A binder for this site must handle several kinds of chemistry at once. The target, an LppP/LprE family lipoprotein from Kocuria tytonis or possibly one domain of it, presents strands with exposed backbone groups and neighboring loops, where acidic side chains lie among nonpolar ones. Covering the nonpolar surface is generally useful, but polar groups shut away from water need new partners. The binder is a nanobody of 122 residues. All structures and binding outcomes here are computed from models of the complex, and none is measured.

Target sequence: MARWGGTLPRPFSGGSTTDNAWDLDSADTSTYNKCAELSWITLTVKGATASSPHVVLLFHNNEYVGTTTIDSFGFEPTVVRVDTSTLDIIYHYMLTGDSNAQPSGLAHSTYTWDFRTDVLSEHGDLPPGQK

Starting nanobody sequence: QVQLQESGGGLVQAGGSLRLSCAVSGSLSSIYSLDWYRQAPGKQRELVASLRNGKIVRYADSVKGRFTITRDNAKNTVYLQMNSLKPEDTAVYYCHAIRLDYDDDYEIYHYWGQGTQVTVSS

Numbering is sequential along each chain and follows no antibody scheme. In the starting design, the nanobody's CDR2 pairs backbone to backbone with the target strand containing Leu120 and Glu122, while CDR1 and CDR3 meet the loop around target Ile70. Each variant makes one replacement in the nanobody and is compared with the template, the best design so far.

## Variant 1, position 34

Changing leucine 34 to serine in CDR1 leaves the ranking essentially level. Neither side chain holds a steady contact with the target, which probably explains why a smaller, polar residue makes so little difference. The template keeps Leu34.

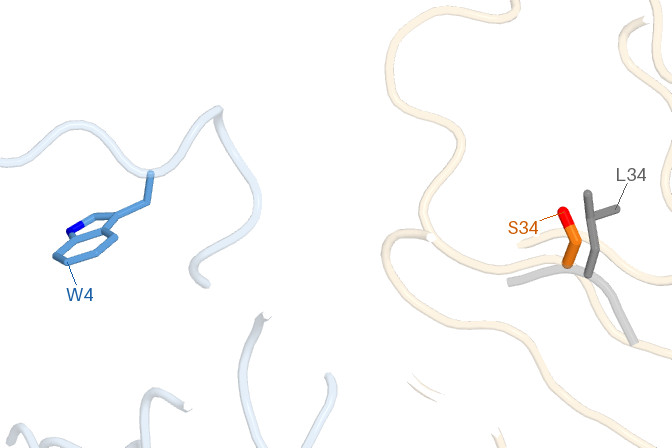
Leucine 34 to serine is shown with target Trp4, with the old side chain in gray, the new one in orange and the target in blue. Only one of the repeated predictions is pictured each time, with dashes for its possible hydrogen bonds; a bond that most other predictions lack is treated as absent in the text.

## Variant 2, position 57

With valine 57 to isoleucine in CDR2, the variant ranks lower and is set aside. Val57 rests against target Val119 and Ser121 and forms backbone hydrogen bonds with target Leu120 and Glu122. Isoleucine preserves the backbone pairing and the Val119 contact but loses Ser121, suggesting that the longer side chain fits this strand less well.

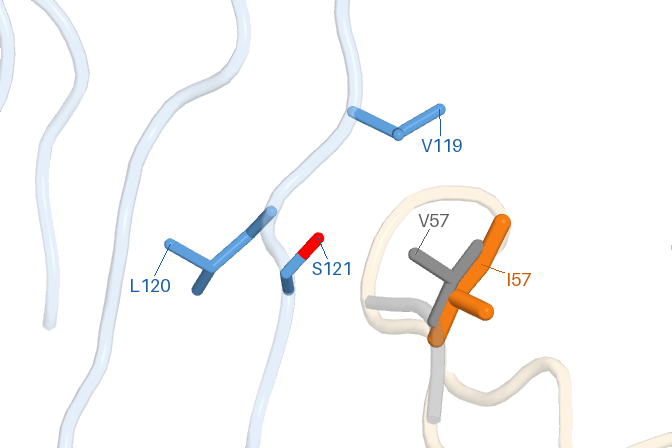
Valine 57 to isoleucine is shown with target Val119, Leu120 and Ser121.

## Variant 3, position 32

The replacement of tyrosine 32 to isoleucine in CDR1 is computed to be neutral, and Tyr32 stays. Both side chains lie against target Ile70, so an aliphatic group seems adequate for this nonpolar contact. Nanobody Arg52 also reaches Ile70, and nanobody Tyr102 gains a hydrogen bond to the backbone of target Leu8, without net benefit.

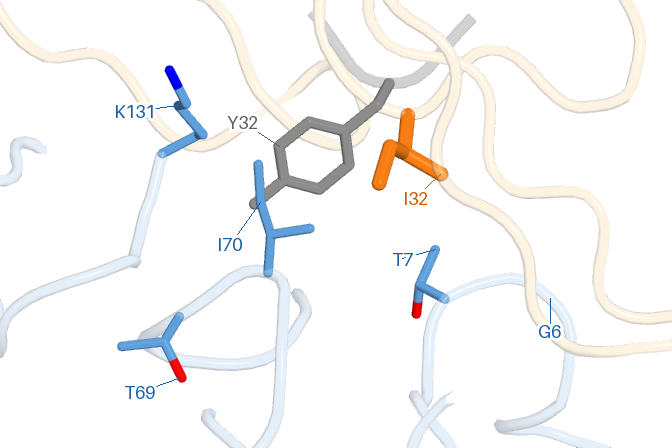
Tyrosine 32 to isoleucine is shown with target Thr7, Thr69, Ile70 and Lys131.

## Variant 4, position 58

Arginine 58 to tyrosine, in CDR2, scores far below the template and is dropped. Arg58 lies along target Glu122, forms a salt bridge with it and donates a hydrogen bond to the backbone of target Gly124. Tyrosine only grazes these residues, and nanobody Val57 loses target Ser121, although nanobody Arg52 gains target Ile70. The likely cost is that a neutral ring cannot reproduce the charged and polar contacts of arginine.

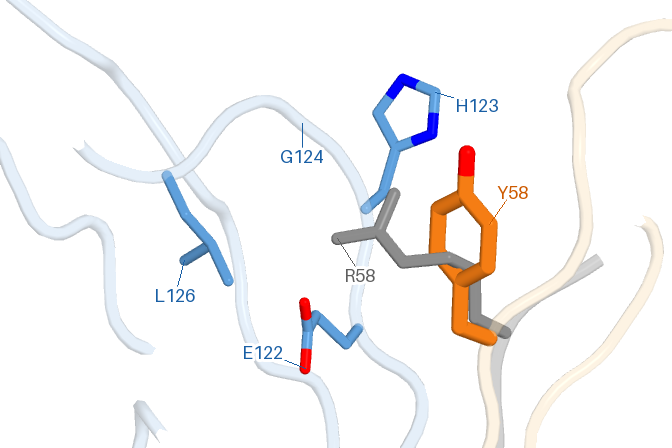
Arginine 58 to tyrosine is shown with target Glu122, His123, Gly124 and Leu126.

## Variant 5, position 58

Changing arginine 58 to valine makes the nanobody much less likely to bind, by the model, and no reliable arrangement of the complex emerges. Valine has neither a charge for target Glu122 nor a side-chain donor for target Gly124, which plausibly accounts for the loss. Arg58 remains.

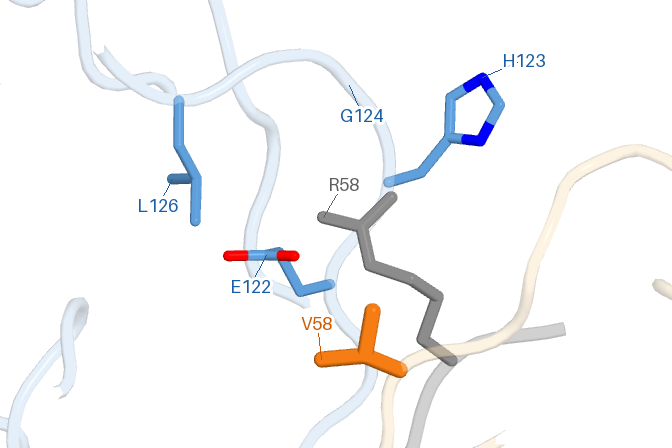
Arginine 58 to valine is shown with target Glu122, His123, Gly124 and Leu126.

## Variant 6, position 56

Isoleucine 56 to tyrosine, in CDR2, is computed to be strongly unfavorable and is not kept. Ile56 nestles among target Val65, Leu120 and Glu122, whereas the tyrosine variant cannot be placed with confidence. A large ring may be the wrong shape for this mostly nonpolar patch between strands.

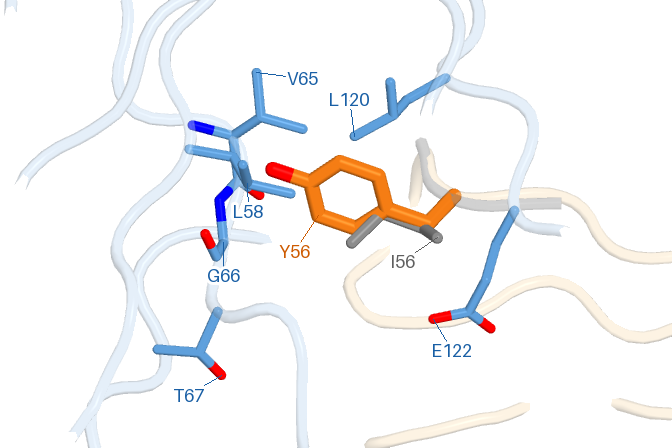
Isoleucine 56 to tyrosine, laid onto the template's pose, is shown with target Val65, Thr67, Leu120 and Glu122.

## Variant 7, position 33

The variant with serine 33 to phenylalanine in CDR1 ranks much lower, so Ser33 stays. Serine has no persistent target contact, while phenylalanine touches target Ile70 and Lys131, and nanobody Tyr37 gains a hydrogen bond to Lys131. These gains do not explain the decline, and they show that added contacts need not improve a design.

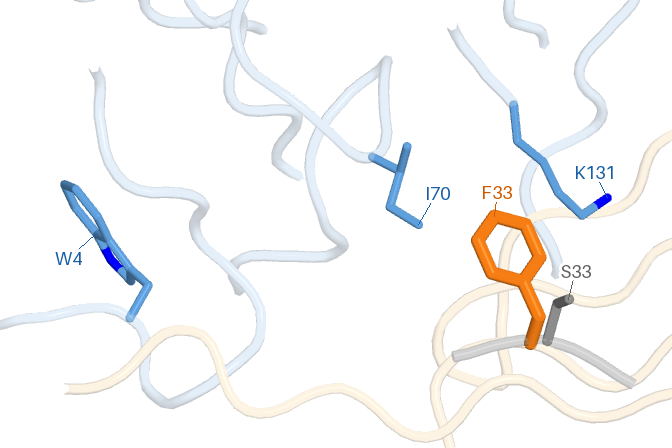
Serine 33 to phenylalanine is shown with target Trp4, Ile70 and Lys131.

## Variant 8, position 56

With isoleucine 56 to leucine, the nanobody is expected to be a much weaker binder. Leucine meets the same target residues, Val65, Leu120 and Glu122, and nanobody Arg52 adds a contact with target Ile70, so the contacts offer no explanation. Isoleucine branches closer to the backbone, which generally favors strand conformations and may matter here. The template retains it.

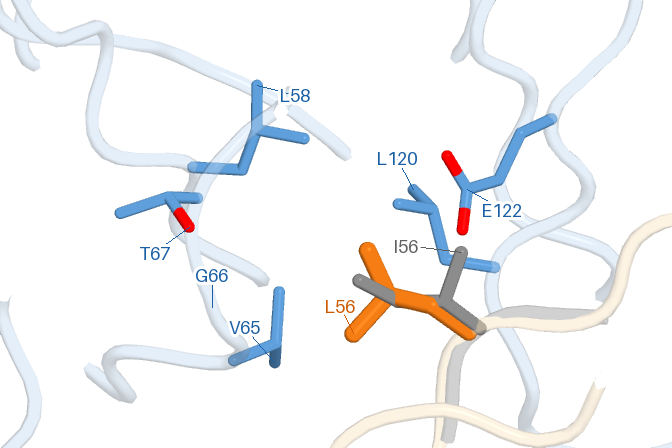
Isoleucine 56 to leucine is shown with target Val65, Thr67, Leu120 and Glu122.

## Variant 9, position 52

Arginine 52 to phenylalanine, in CDR2, ranks far lower and yields no dependable model of the complex. Arg52 links separate stretches of the target, donating hydrogen bonds to the backbone of Thr67 and Thr68 while forming a salt bridge with Glu122. Phenylalanine can do neither and would probably leave these polar groups poorly satisfied. It is discarded.

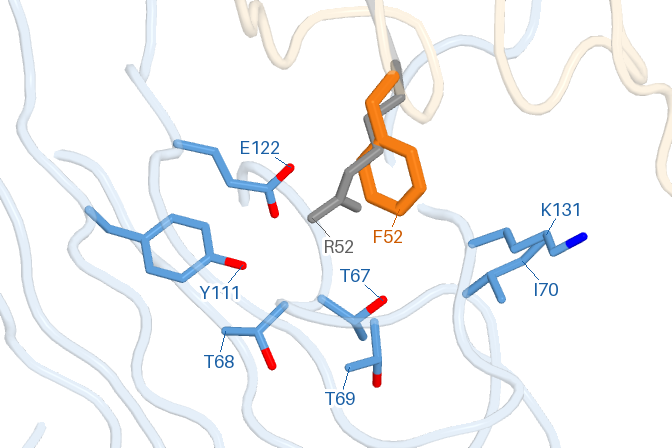
Arginine 52 to phenylalanine, laid onto the template's pose, is shown with target Thr67, Thr68, Ile70 and Glu122.

## Variant 10, position 57

Changing valine 57 to lysine puts the variant far below the template, with its position on the target uncertain. Lysine brings a long, charged chain to the spot where valine meets target Val119 and Ser121. Together with the isoleucine result, this suggests a preference for a compact side chain, and Val57 is kept.

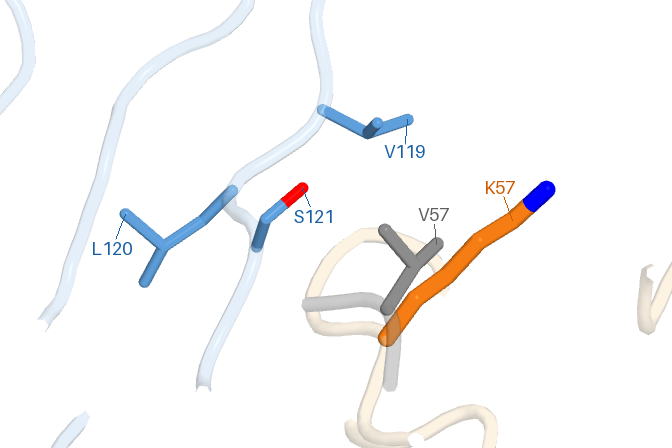
Valine 57 to lysine is shown with target Val119, Leu120 and Ser121.

## Variant 11, position 52

Arginine 52 to methionine is computed to be highly unfavorable, and the model finds no convincing bound arrangement. Methionine is long and flexible but offers no charge to target Glu122 and no donors to the backbone of target Thr67 and Thr68. As with phenylalanine, the missing guanidinium group is the probable cause. Arg52 stays.

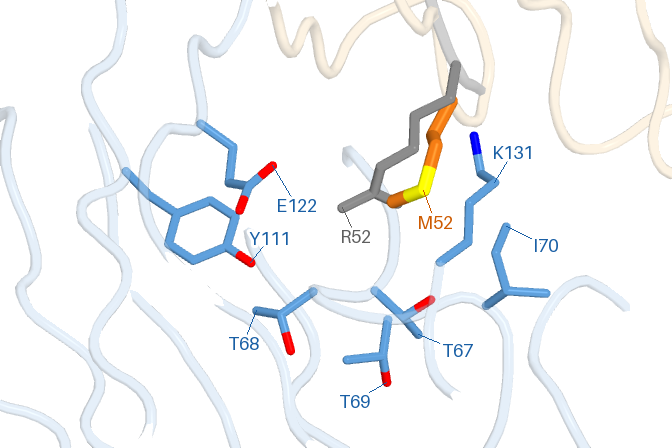
Arginine 52 to methionine is shown with target Thr67, Thr68, Ile70 and Glu122.

## Variant 12, position 56

The replacement of isoleucine 56 to serine leaves the nanobody far less likely to bind, by the model, and without a well-defined placement. Small, polar serine presumably cannot cover target Val65 and Leu120. Since larger, smaller and isomeric residues all fare poorly, the site appears to favor the particular shape of Ile56, which remains.

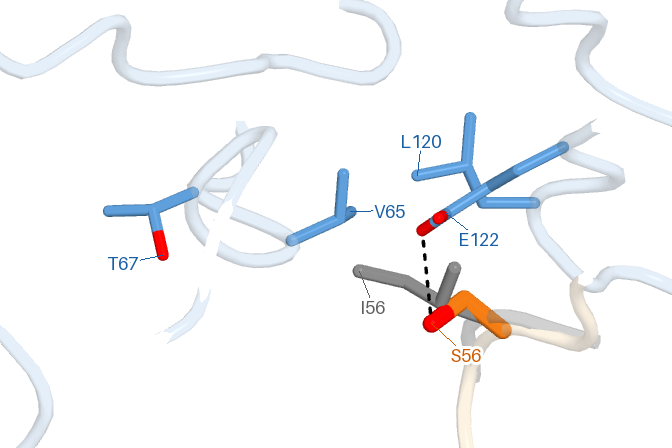
Isoleucine 56 to serine is shown with target Val65, Thr67, Leu120 and Glu122.

## Variant 13, position 98

With isoleucine 98 to valine in CDR3, the variant ranks higher and becomes the template. Valine keeps the contact with target Ile70 despite being a carbon smaller. Nanobody Tyr32 gains hydrogen bonds to target Thr67, including its backbone, and nanobody Arg52 now touches target Thr69. The reduced bulk may let these neighbors settle closer to the target.

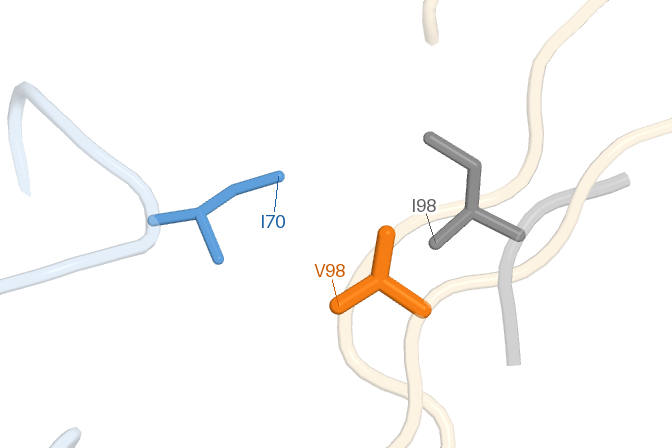
Isoleucine 98 to valine is shown with target Ile70.

## Variant 14, position 55

Lysine 55 to histidine, in CDR2, scores well below the Val98 template, a large drop, and is not adopted. Both residues touch target Val65 and pair with the backbone of target Leu120, but histidine loses the hydrogen bond to the backbone of target Asp118, perhaps for lack of reach. The nanobody shifts, and its Tyr32 leaves target Thr7 and Thr67 for the backbone of Ile70. New contacts from nanobody Asp35 and Val98 to target Lys131 do not compensate.

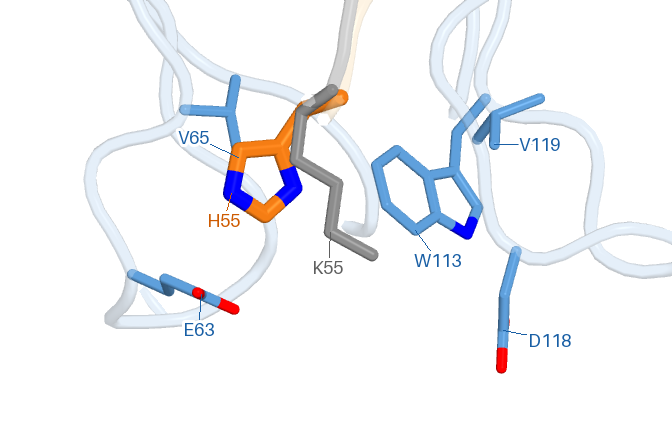
Lysine 55 to histidine is shown with target Val65, Trp113, Asp118 and Val119.

## Variant 15, position 106

Changing tyrosine 106 to phenylalanine in CDR3 leaves the ranking nearly unchanged, and Tyr106 stays. In this template, the ring lies against target Pro9, Arg10, Phe12 and Ser13. Phenylalanine loses Phe12 and the hydrogen bond to the Arg10 backbone, but its own backbone still bonds to target Gly14, Gly15 and Thr17. Elsewhere, target Lys131 trades nanobody His110 for polar contacts with Ser33, Asp35 and Ser50, while nanobody Arg52 loses target Thr69 and Ile70. Either the hydroxyl contributes little or these changes cancel.

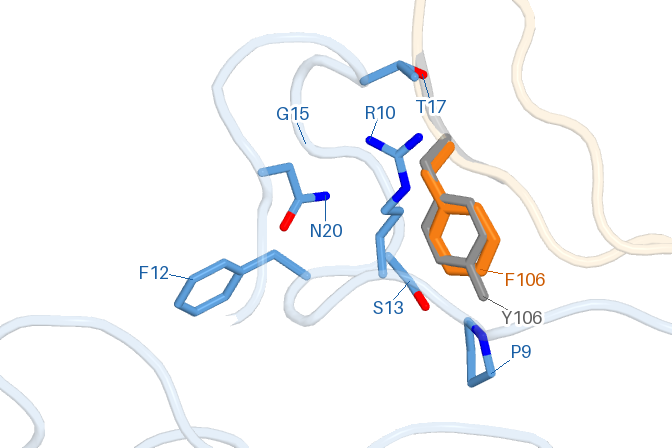
Tyrosine 106 to phenylalanine is shown with target Pro9, Arg10, Phe12 and Ser13.

## Variant 16, position 107

Glutamate 107 to isoleucine, in CDR3, scores on a par with the template and is not carried forward. Glutamate only brushes target Ser13 and Gly14, and isoleucine makes no lasting contact. The position seems too peripheral for its charge to matter much.

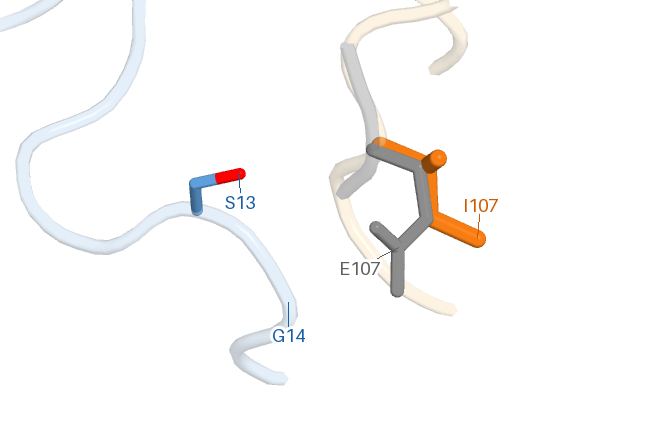
Glutamate 107 to isoleucine is shown with target Ser13 and Gly14.

## Variant 17, position 53

With asparagine 53 to tyrosine in CDR2, the nanobody is expected to be a stronger binder, and this variant becomes the template. Asn53 touches target Thr7 and hydrogen-bonds to the backbone of target Val65. Tyrosine spreads across target Thr7, Val65 and Gly66, with hydrogen bonds to the Thr7 backbone and to Thr67. A broad ring with a polar tip plausibly suits this junction of loop and strand.

The binding position also shifts. Nanobody Asp35 gains a salt bridge with target Lys131, and nanobody Lys55 and Ile56 settle against target Asp118 and Glu122, respectively. Nanobody Tyr32 gives up its contacts with target Thr7 and Thr67, which Tyr53 now engages.

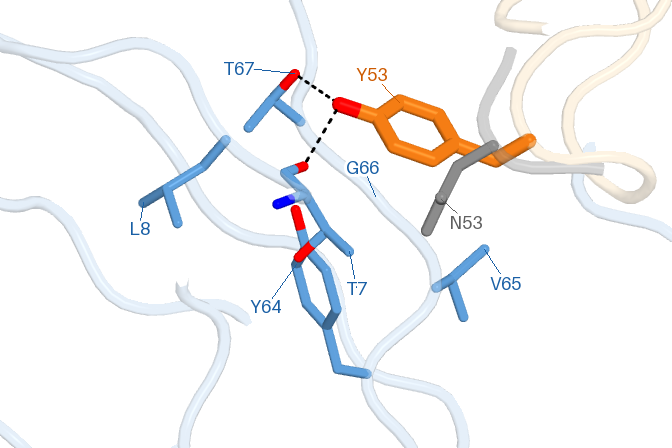
Asparagine 53 to tyrosine is shown with target Thr7, Val65, Gly66 and Thr67.

## Variant 18, position 58

Arginine 58 to proline ranks far below the Tyr53 template and produces no trustworthy complex, so Arg58 stays. Like tyrosine and valine, proline cannot supply the salt bridge to target Glu122, and it has no donor for target Gly124. Its rigid ring may also disturb the adjacent strand pairing.

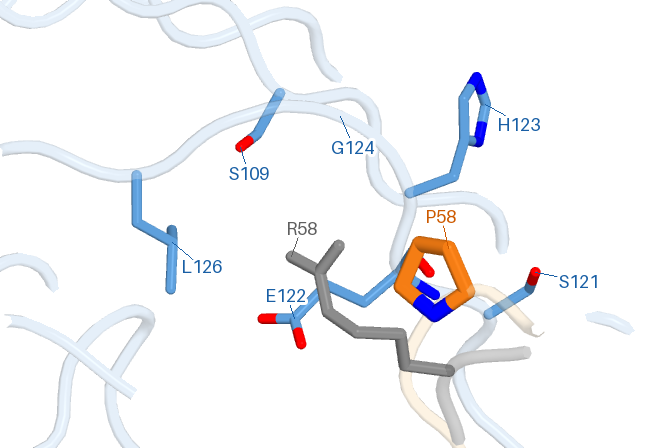
Arginine 58 to proline, laid onto the template's pose, is shown with target Ser121, Glu122, His123 and Gly124.

## The resulting design

The best design is variant 17, which combines isoleucine 98 to valine with asparagine 53 to tyrosine. It ranks far above the starting nanobody, and its interface is predicted with confidence.

Final nanobody sequence: QVQLQESGGGLVQAGGSLRLSCAVSGSLSSIYSLDWYRQAPGKQRELVASLRYGKIVRYADSVKGRFTITRDNAKNTVYLQMNSLKPEDTAVYYCHAVRLDYDDDYEIYHYWGQGTQVTVSS

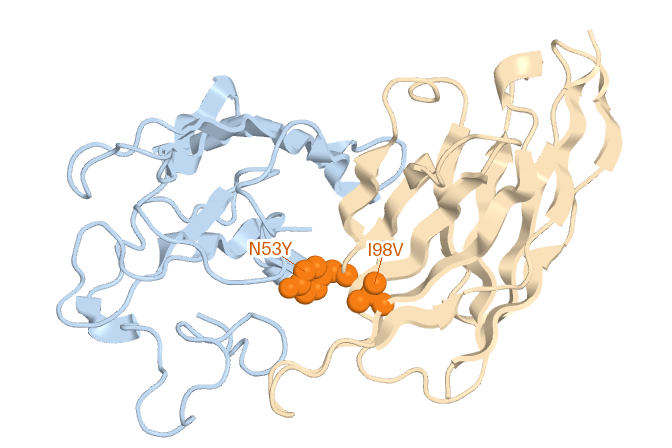
The final complex is shown with the target in pale blue, the nanobody in pale orange and the side chains that differ from the start as orange spheres.

## What the predictions favor

The predictions favor an interface carried by CDR2, paired with the target strand at Leu120 and Glu122. They call for arginine at nanobody positions 52 and 58, where each combines a salt bridge to target Glu122 with hydrogen bonding to the target backbone. Lysine suits position 55, reaching target Asp118. Position 56 favors isoleucine against target Val65 and Leu120, position 57 a compact valine beside target Val119 and Ser121, and position 53 a tyrosine spanning target Thr7 and Thr67.

Around this core, nanobody Tyr32 and Leu100 cover target Ile70, Tyr102 and Tyr106 meet the target loop at Pro9, and Asp35 and Ser50 engage target Lys131. Valine is preferred to isoleucine at position 98, although it has no steady target contact in the final model. Positions 32, 34, 106 and 107 each tolerate the replacement tried. The predictions argue against removing either arginine, shortening Lys55, enlarging Val57, placing a bulky ring at position 33, or reshaping Ile56, even to leucine.